Side-chain swaps in a nanobody against a Halodesulfovibrio helix-turn-helix protein

A bulky tryptophan among arginines and lysines poses a mixed chemical problem: a binder must cover a largely nonpolar ring while accommodating the charges and polar groups around it. Such is the site considered here, on an HTH cro/C1-type domain-containing protein from Halodesulfovibrio. Nothing was tested at the bench, and all structures and effects on binding are computed.

Target sequence: MATIAGRNRKPWAIREYLHGQGHTMASVAKEIGVSAVQVRKTIVGDDDSQRVLAALIELGCPRKVLSLPDSMKMKQAV

Starting nanobody (VHH): QVQLQESGGGLVQAGGSLRLSCAASGTTRSFDDMGWYRQAPGKERELVAGILSNGRAEYADSVKSRFTISRDNAKNTVYLQMNSLKPEDTAVYYCAATDARDDDIMYWGQGTQVTVSS

Structure prediction before any mutation:
């Protein structure tokens, strides 16, 4: 079931961006220490993992395809 | 070994329609995601449309409202209905599918030519 933000996320565009940068969902998962299933859940919009979305932002993925949840639209100190 | 085979390409006049099909063989498992890409001569491959196993679809802006992607999970087959075709839709169209497992492997068909004459 898609989250509110996740309904507007574009999984295929995100995949295309990653491949153009030499990455895959699996390579992102390895980099941040989670399973590829967890990365896919966020990319397809079933989850809004801040850890996954932050990694995609760090890689330069366009915000228009990420559809960030409100909690991530404001920079916050951790 | 997984193979994707496209069909339904051809020559059509501008304003016409074509329906592409792509069937997966060599596996009994449904793919998580299936989609269509295209590549015109001298240009980079681009996503045309993608569809998730639950039926949610994604389209390139250039084809929205004209193309419709659909899938039949039981036949492991994805379709692209292309209406109101334009000369700029001329390209080789490739079927793509991803393995749902950890590797996110992308499988590709050999491509089918679509040519739209004015």
């Amino acid at each position: 079931m898609a989250t509110i933000a996740g309904r507007n996320r574009k999984p295929w565009a995100i995949r295309e961006y990653l491949h153009g940068q030499g990455h895959t969902m699996a390579s992102v998962a390895k980099e941040i220490g989670v399973s590829a299933v967890q990365v896919r859940k966020t990319i397809v919009g079933d989850d809004d993992s801040q850890r996954v979305l932050a990694a995609l932002i760090e890689l330069g993925c366009p915000r228009k395809v990420l559809s960030l949840p409100d909690s991530m639209k404001m920079k916050q100190a951790v | 070994q997984v193979q994707l085979q496209e069909s339904g390409g051809g020559l059509v006049q501008a304003g016409g329609s074509l329906r592409l099909s792509c069937a997966a063989s060599g596996t009994t498992r449904s793919f998580d995601d299936m989609g269509w890409y295209r590549q015109a001569p001298g240009k980079e491959r681009e996503l045309v449309a993608g569809i998730l196993s639950n039926g949610r679809a994604e389209y390139a802006d250039s084809v929205k409202s004209r193309f419709t992607i659909s899938r039949d999970n039981a036949k492991n087959t994805v379709y692209l209905q292309m209406n109101s075709l334009k000369p700029e839709d001329t390209a080789v169209y490739y079927c793509a599918a991803t393995d749902a497992r950890d590797d996110d492997i992308m499988y590709w068909g050999q491509g089918t030519q679509v040519t739209v004459s004015s």

Residues are numbered sequentially along each chain, without an antibody numbering scheme. In the starting model, target W12 is surrounded by nanobody D33, Y37, L47, E58 and M106. Nanobody D32 and D33 form salt bridges with target R40, and D33 and D104 do so with target R15. Each variant is compared with the parent, meaning the best design up to that point, and every swap is in the nanobody.

(1) The model suggests that L52->G, in CDR2, leaves affinity for the target lower than before. The parent's leucine lies against target P11 and V44, both nonpolar. The variant yields no reliable binding geometry, so its contacts cannot be read. Glycine presumably leaves this hydrophobic patch uncovered and may also loosen the loop. L52 stays.

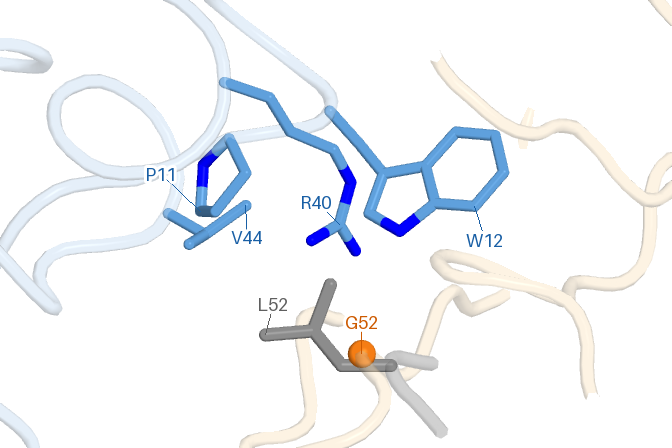
L52->G beside target P11, W12, R40 and V44, with the old side chain in gray, the new one in orange and target residues in blue. Dashes in these pictures mark polar contacts in a single prediction; the description keeps to bonds found in a majority of the models.

(2) For D32->N, in CDR1, the predicted binding outlook is strongly positive. Aspartate rests against target R40 and forms a salt bridge with it, whereas the similarly sized, neutral asparagine only grazes it. Elsewhere, the backbone of nanobody M34 gains a hydrogen bond to target W12, L47 reaches target A13, and E58 reaches target P11. Nanobody D104 and M106 lose their interactions with target R15. With D33 already paired to R40, a second carboxylate may be unnecessary, and removing it may let the nanobody settle better around W12. This variant becomes the parent.

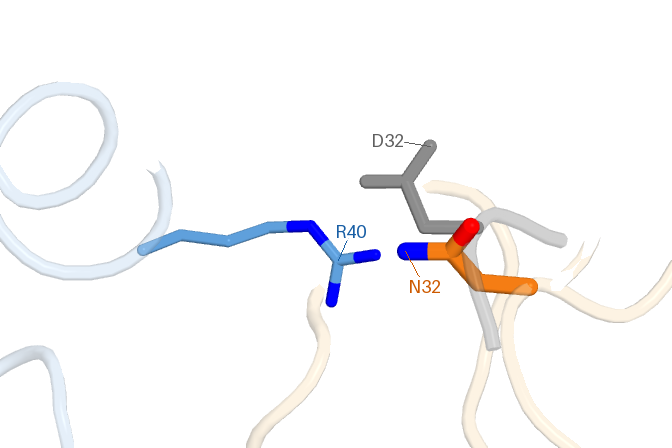
D32->N beside target R40.

(3) Under R29->S, also in CDR1, the expected affinity hardly moves. Neither the long, positive arginine nor the small serine makes lasting contact with the target, which fits a position outside the interface. The swap is not carried forward.

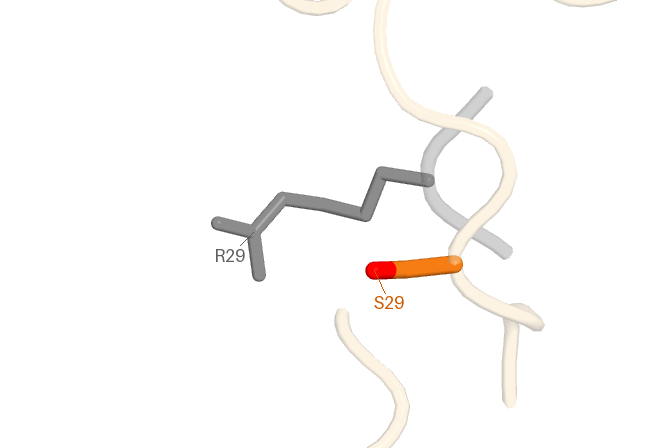
R29->S, with no target residue near enough to be drawn.

(4) According to the prediction, E58->P, in CDR2, makes the nanobody much worse at holding the target. Glutamate lies along target K10, P11 and W12 and hydrogen-bonds to the backbone of W12 and A13. These residues sit near the start of a helix, where free amide NH groups typically welcome a carboxylate. Proline has no such side-chain acceptor and may distort the nanobody's backbone, although the variant's placement is too uncertain to separate these effects. E58 is retained.

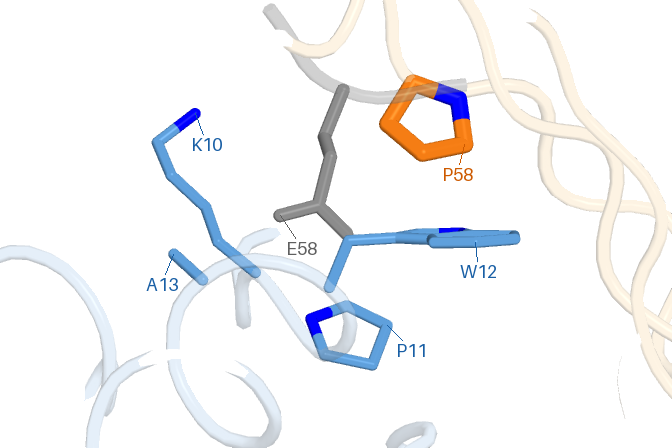
E58->P beside target K10, P11, W12 and A13.

(5) The model suggests that D104->E, in CDR3, lowers affinity. In the current parent, aspartate touches target T24 and M25 and hydrogen-bonds to H19 and to the backbone of M25 and A26, at the start of another helix. Glutamate keeps only the T24 contact and the M25 backbone bond. Nanobody D103 gains a salt bridge with target R15, but L47 leaves target A13, and A96 and T98 leave target W12. Since the charge is unchanged, the extra methylene probably spoils the fit. The parent stands.

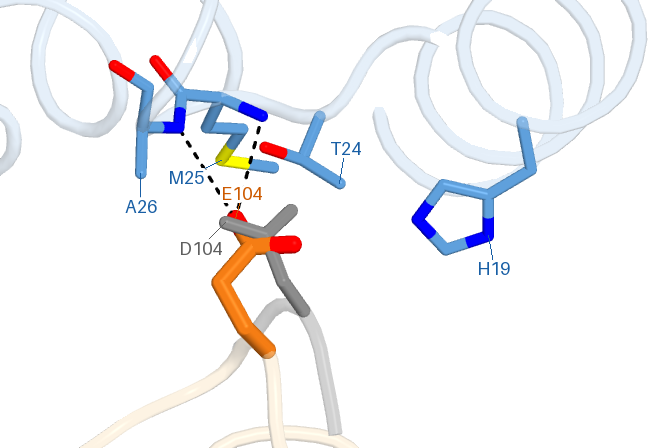
D104->E beside target H19, T24, M25 and A26.

(6) For G35->P, in CDR1, the computed outlook for binding is strongly negative. The glycine just brushes target W12, and the proline variant cannot be placed on the target with confidence. A proline ring could crowd the tryptophan or disturb the nanobody's strand by removing a backbone NH. G35 is kept.

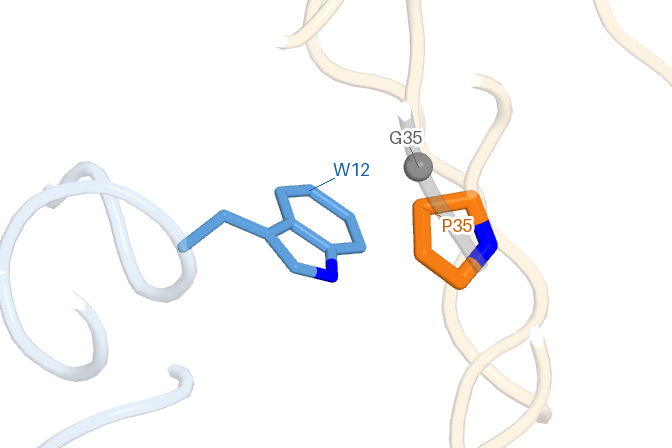
G35->P beside target W12.

(7) Under E58->H, predicted affinity moves downward. Histidine still touches target P11 and W12, but gives up the K10 contact and the hydrogen bonds to the W12 and A13 backbone. Nanobody M34, L47 and L52 also lose their links to target W12, A13 and P11, respectively. Nanobody N32 moves against target R40 and R56 pairs with target D46, evidently without compensating. The imidazole seems a poor substitute for a carboxylate at this helix end, and the swap is dropped.

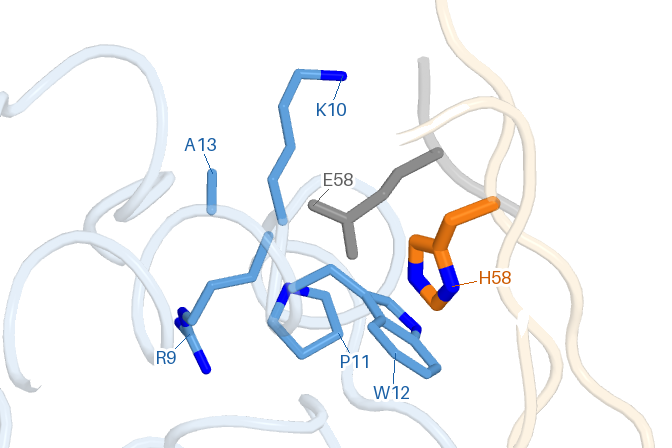
E58->H beside target R9, K10, P11, W12 and A13.

(8) According to the prediction, E58->L greatly weakens the nanobody's hold on the target. Of glutamate's contacts, leucine preserves only the one with target P11. The same M34, L47 and L52 interactions disappear as with histidine, while nanobody M106 regains target R15. Proline, histidine and leucine all fall short of glutamate, suggesting that this position needs an acceptor able to reach the target backbone. E58 again stays.

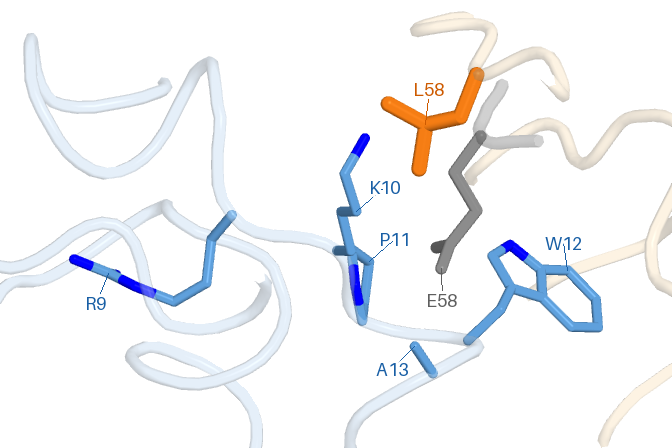
E58->L beside target R9, K10, P11, W12 and A13.

(9) The model suggests that F31->I, in CDR1, leaves affinity higher than before. Neither side chain touches the target consistently. Nanobody D103 gains a salt bridge with target R15, while the M34 backbone bond to target W12, the L52 contact with target V44 and the M106 contact with target H19 are lost. These changes do not clearly explain the gain, which may arise from the smaller, branched side chain reshaping CDR1. The variant, carrying F31->I/D32->N, becomes the parent.

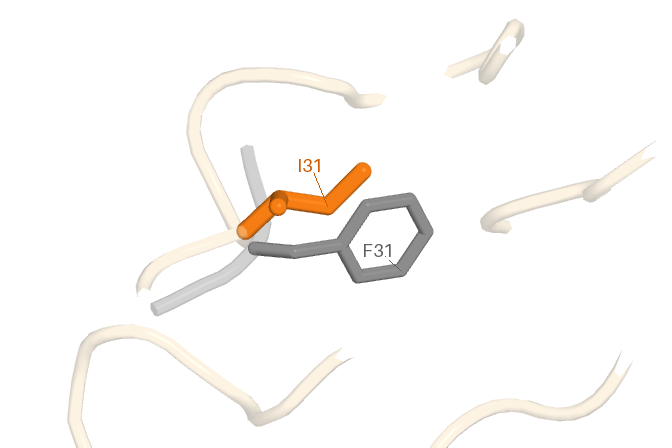
F31->I, with no target residue close enough to be shown.

(10) The predicted binding outlook for G50->D, in CDR2, is sharply negative. Glycine makes only glancing contact with target W12, whereas aspartate presses against it. Nanobody E58 loses its contacts with target P11 and W12, including the hydrogen bond to the W12 backbone. The added carboxylate probably takes up room beside the ring and may repel E58. G50 is retained.

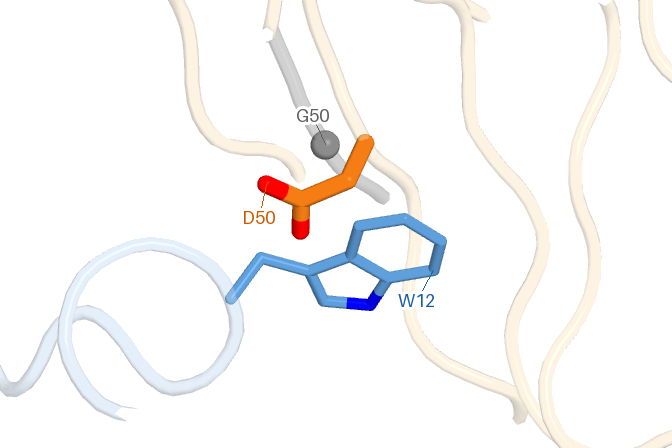
G50->D beside target W12.

(11) Under D104->V, expected affinity falls steeply. Valine touches target R15, L18, H19 and T24, but cannot make aspartate's hydrogen bonds to the backbone of M25 and A26. The new nonpolar contact apparently does not repay leaving those backbone groups without their partner. The parent is unchanged.

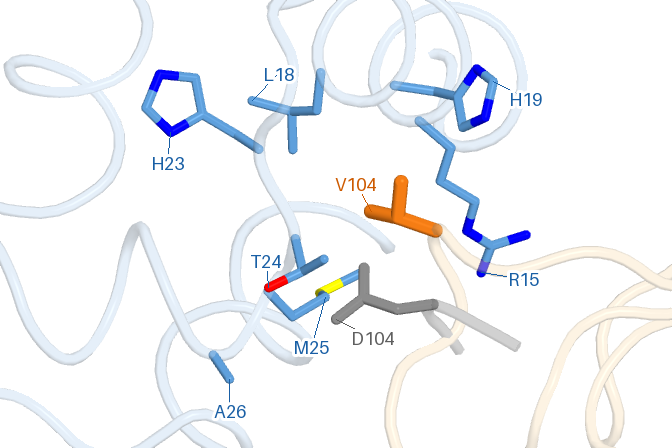
D104->V beside target R15, L18, H19, H23, T24, M25 and A26.

(12) According to the prediction, D104->L makes the nanobody far worse at holding the target. Leucine spreads across target R15, L18, H23, T24 and M25, again without aspartate's backbone hydrogen bonds. Nanobody D102 gains contact with target M25, and D103 leans on target R15 but loses a backbone hydrogen bond with it. Together, the swaps at 104 suggest that a carboxylate matters most and that a short one fits best. D104 stays.

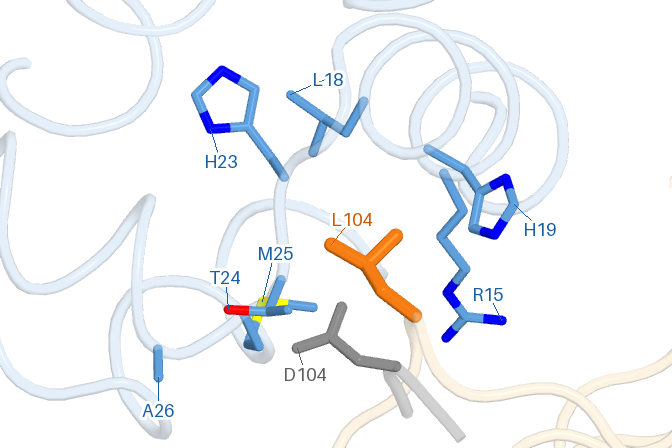
D104->L beside target R15, L18, H19, H23, T24, M25 and A26.

(13) The model suggests that M106->L, in CDR3, raises affinity. Both methionine and leucine rest on target W12, and no other contact change is evident, so the contacts alone do not account for the gain. Leucine is branched and less flexible, and may fit the ring more snugly or lose less freedom on binding. The new parent carries F31->I/D32->N/M106->L.

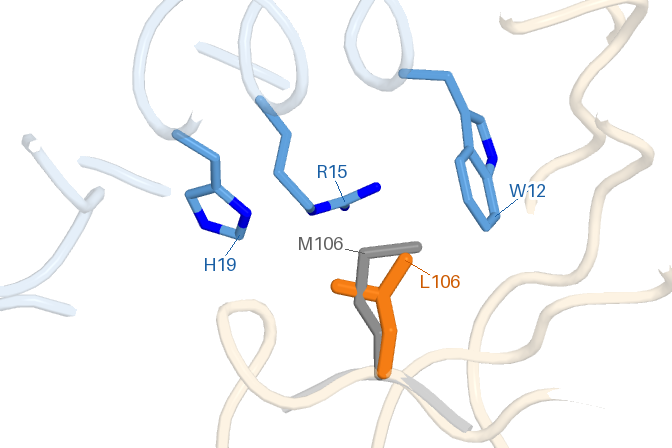
M106->L beside target W12, R15 and H19.

(14) For N32->L, the modelled outlook for binding is negative. Leucine lies against target R40, which asparagine only skims, and the backbone bond from nanobody M34 to target W12 returns. These added contacts do not explain the decline. Both aspartate and leucine engage R40 more closely than asparagine and fare worse, so a small, neutral polar group may suit this position best. N32 is kept.

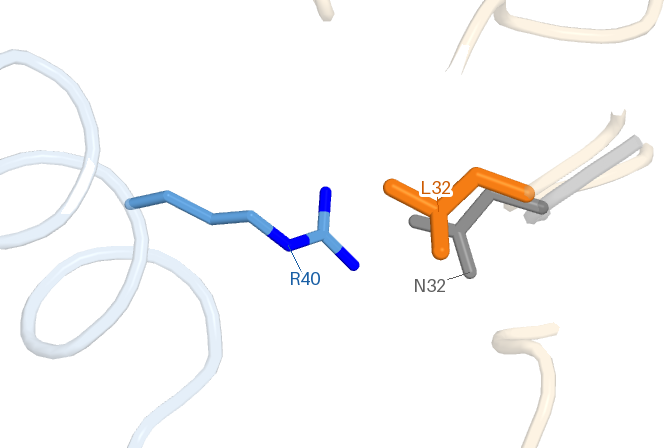
N32->L beside target R40.

(15) Under D33->F, in CDR1, predicted affinity drops sharply. Aspartate touches target W12 and forms a salt bridge with R40. Phenylalanine gives up that bridge while contacting target P11, W12, R15, M25 and V44. Nanobody L52, R56 and D104 gain interactions with target V44, G6 and R15, respectively, but L47 leaves target A13, A96 leaves target W12, and D61 loses its salt bridge with target K64. The ring probably shifts the interface as well as depriving R40 of a countercharge. D33 stays.

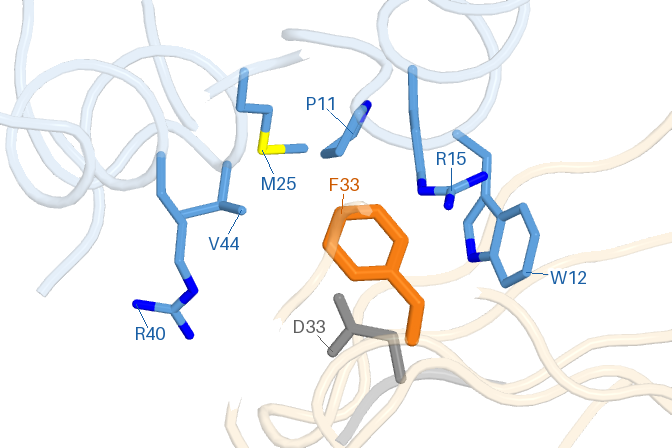
D33->F beside target P11, W12, R15, M25, R40 and V44.

(16) According to the prediction, I51->V, in CDR2, makes the nanobody neither clearly better nor worse at holding the target. Both side chains are marginal to target W12, so the missing methyl group probably matters little. The salt bridge between nanobody D103 and target R40 disappears at no evident cost. The swap is not adopted.

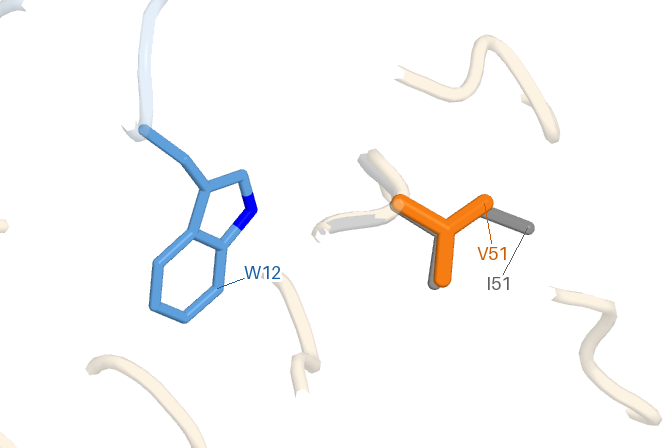
I51->V beside target W12.

The best design overall is variant 13, F31->I/D32->N/M106->L. It is predicted to bind far better than the starting nanobody, and its interface is modelled with confidence.

Final sequence: QVQLQESGGGLVQAGGSLRLSCAASGTTRSINDMGWYRQAPGKERELVAGILSNGRAEYADSVKSRFTISRDNAKNTVYLQMNSLKPEDTAVYYCAATDARDDDILYWGQGTQVTVSS

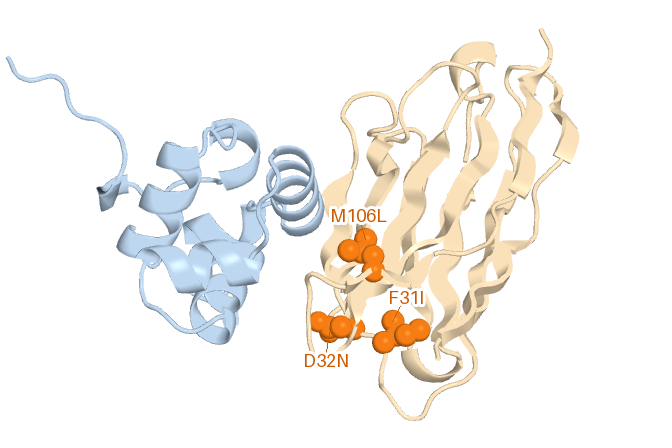
The whole final complex, with the target in pale blue, the nanobody in pale orange and side chains that differ from the start as orange spheres.

The predictions favor a close enclosure of target W12, flanked by precisely placed carboxylates. Nanobody Y37, L47, A96, T98 and L106 line the ring, although of these only position 106 was varied, with leucine preferred to methionine. Glycines at 35 and 50 appear to leave it room, and L52 covers target P11. Among the acidic residues, E58 bonds to the backbone of target W12 and A13, D104 bonds to that of M25 and A26, and D33 pairs with R40. The predictions also favor neutral asparagine at 32 and isoleucine at 31, while the swaps tried at 29 and 51 make little difference. They disfavor proline at 35 or 58, aspartate at 32 or 50, glycine at 52 and a longer acid at 104. Above all, they argue against trading the carboxylates at 33, 58 or 104 for hydrophobic side chains, even ones that touch more of the target.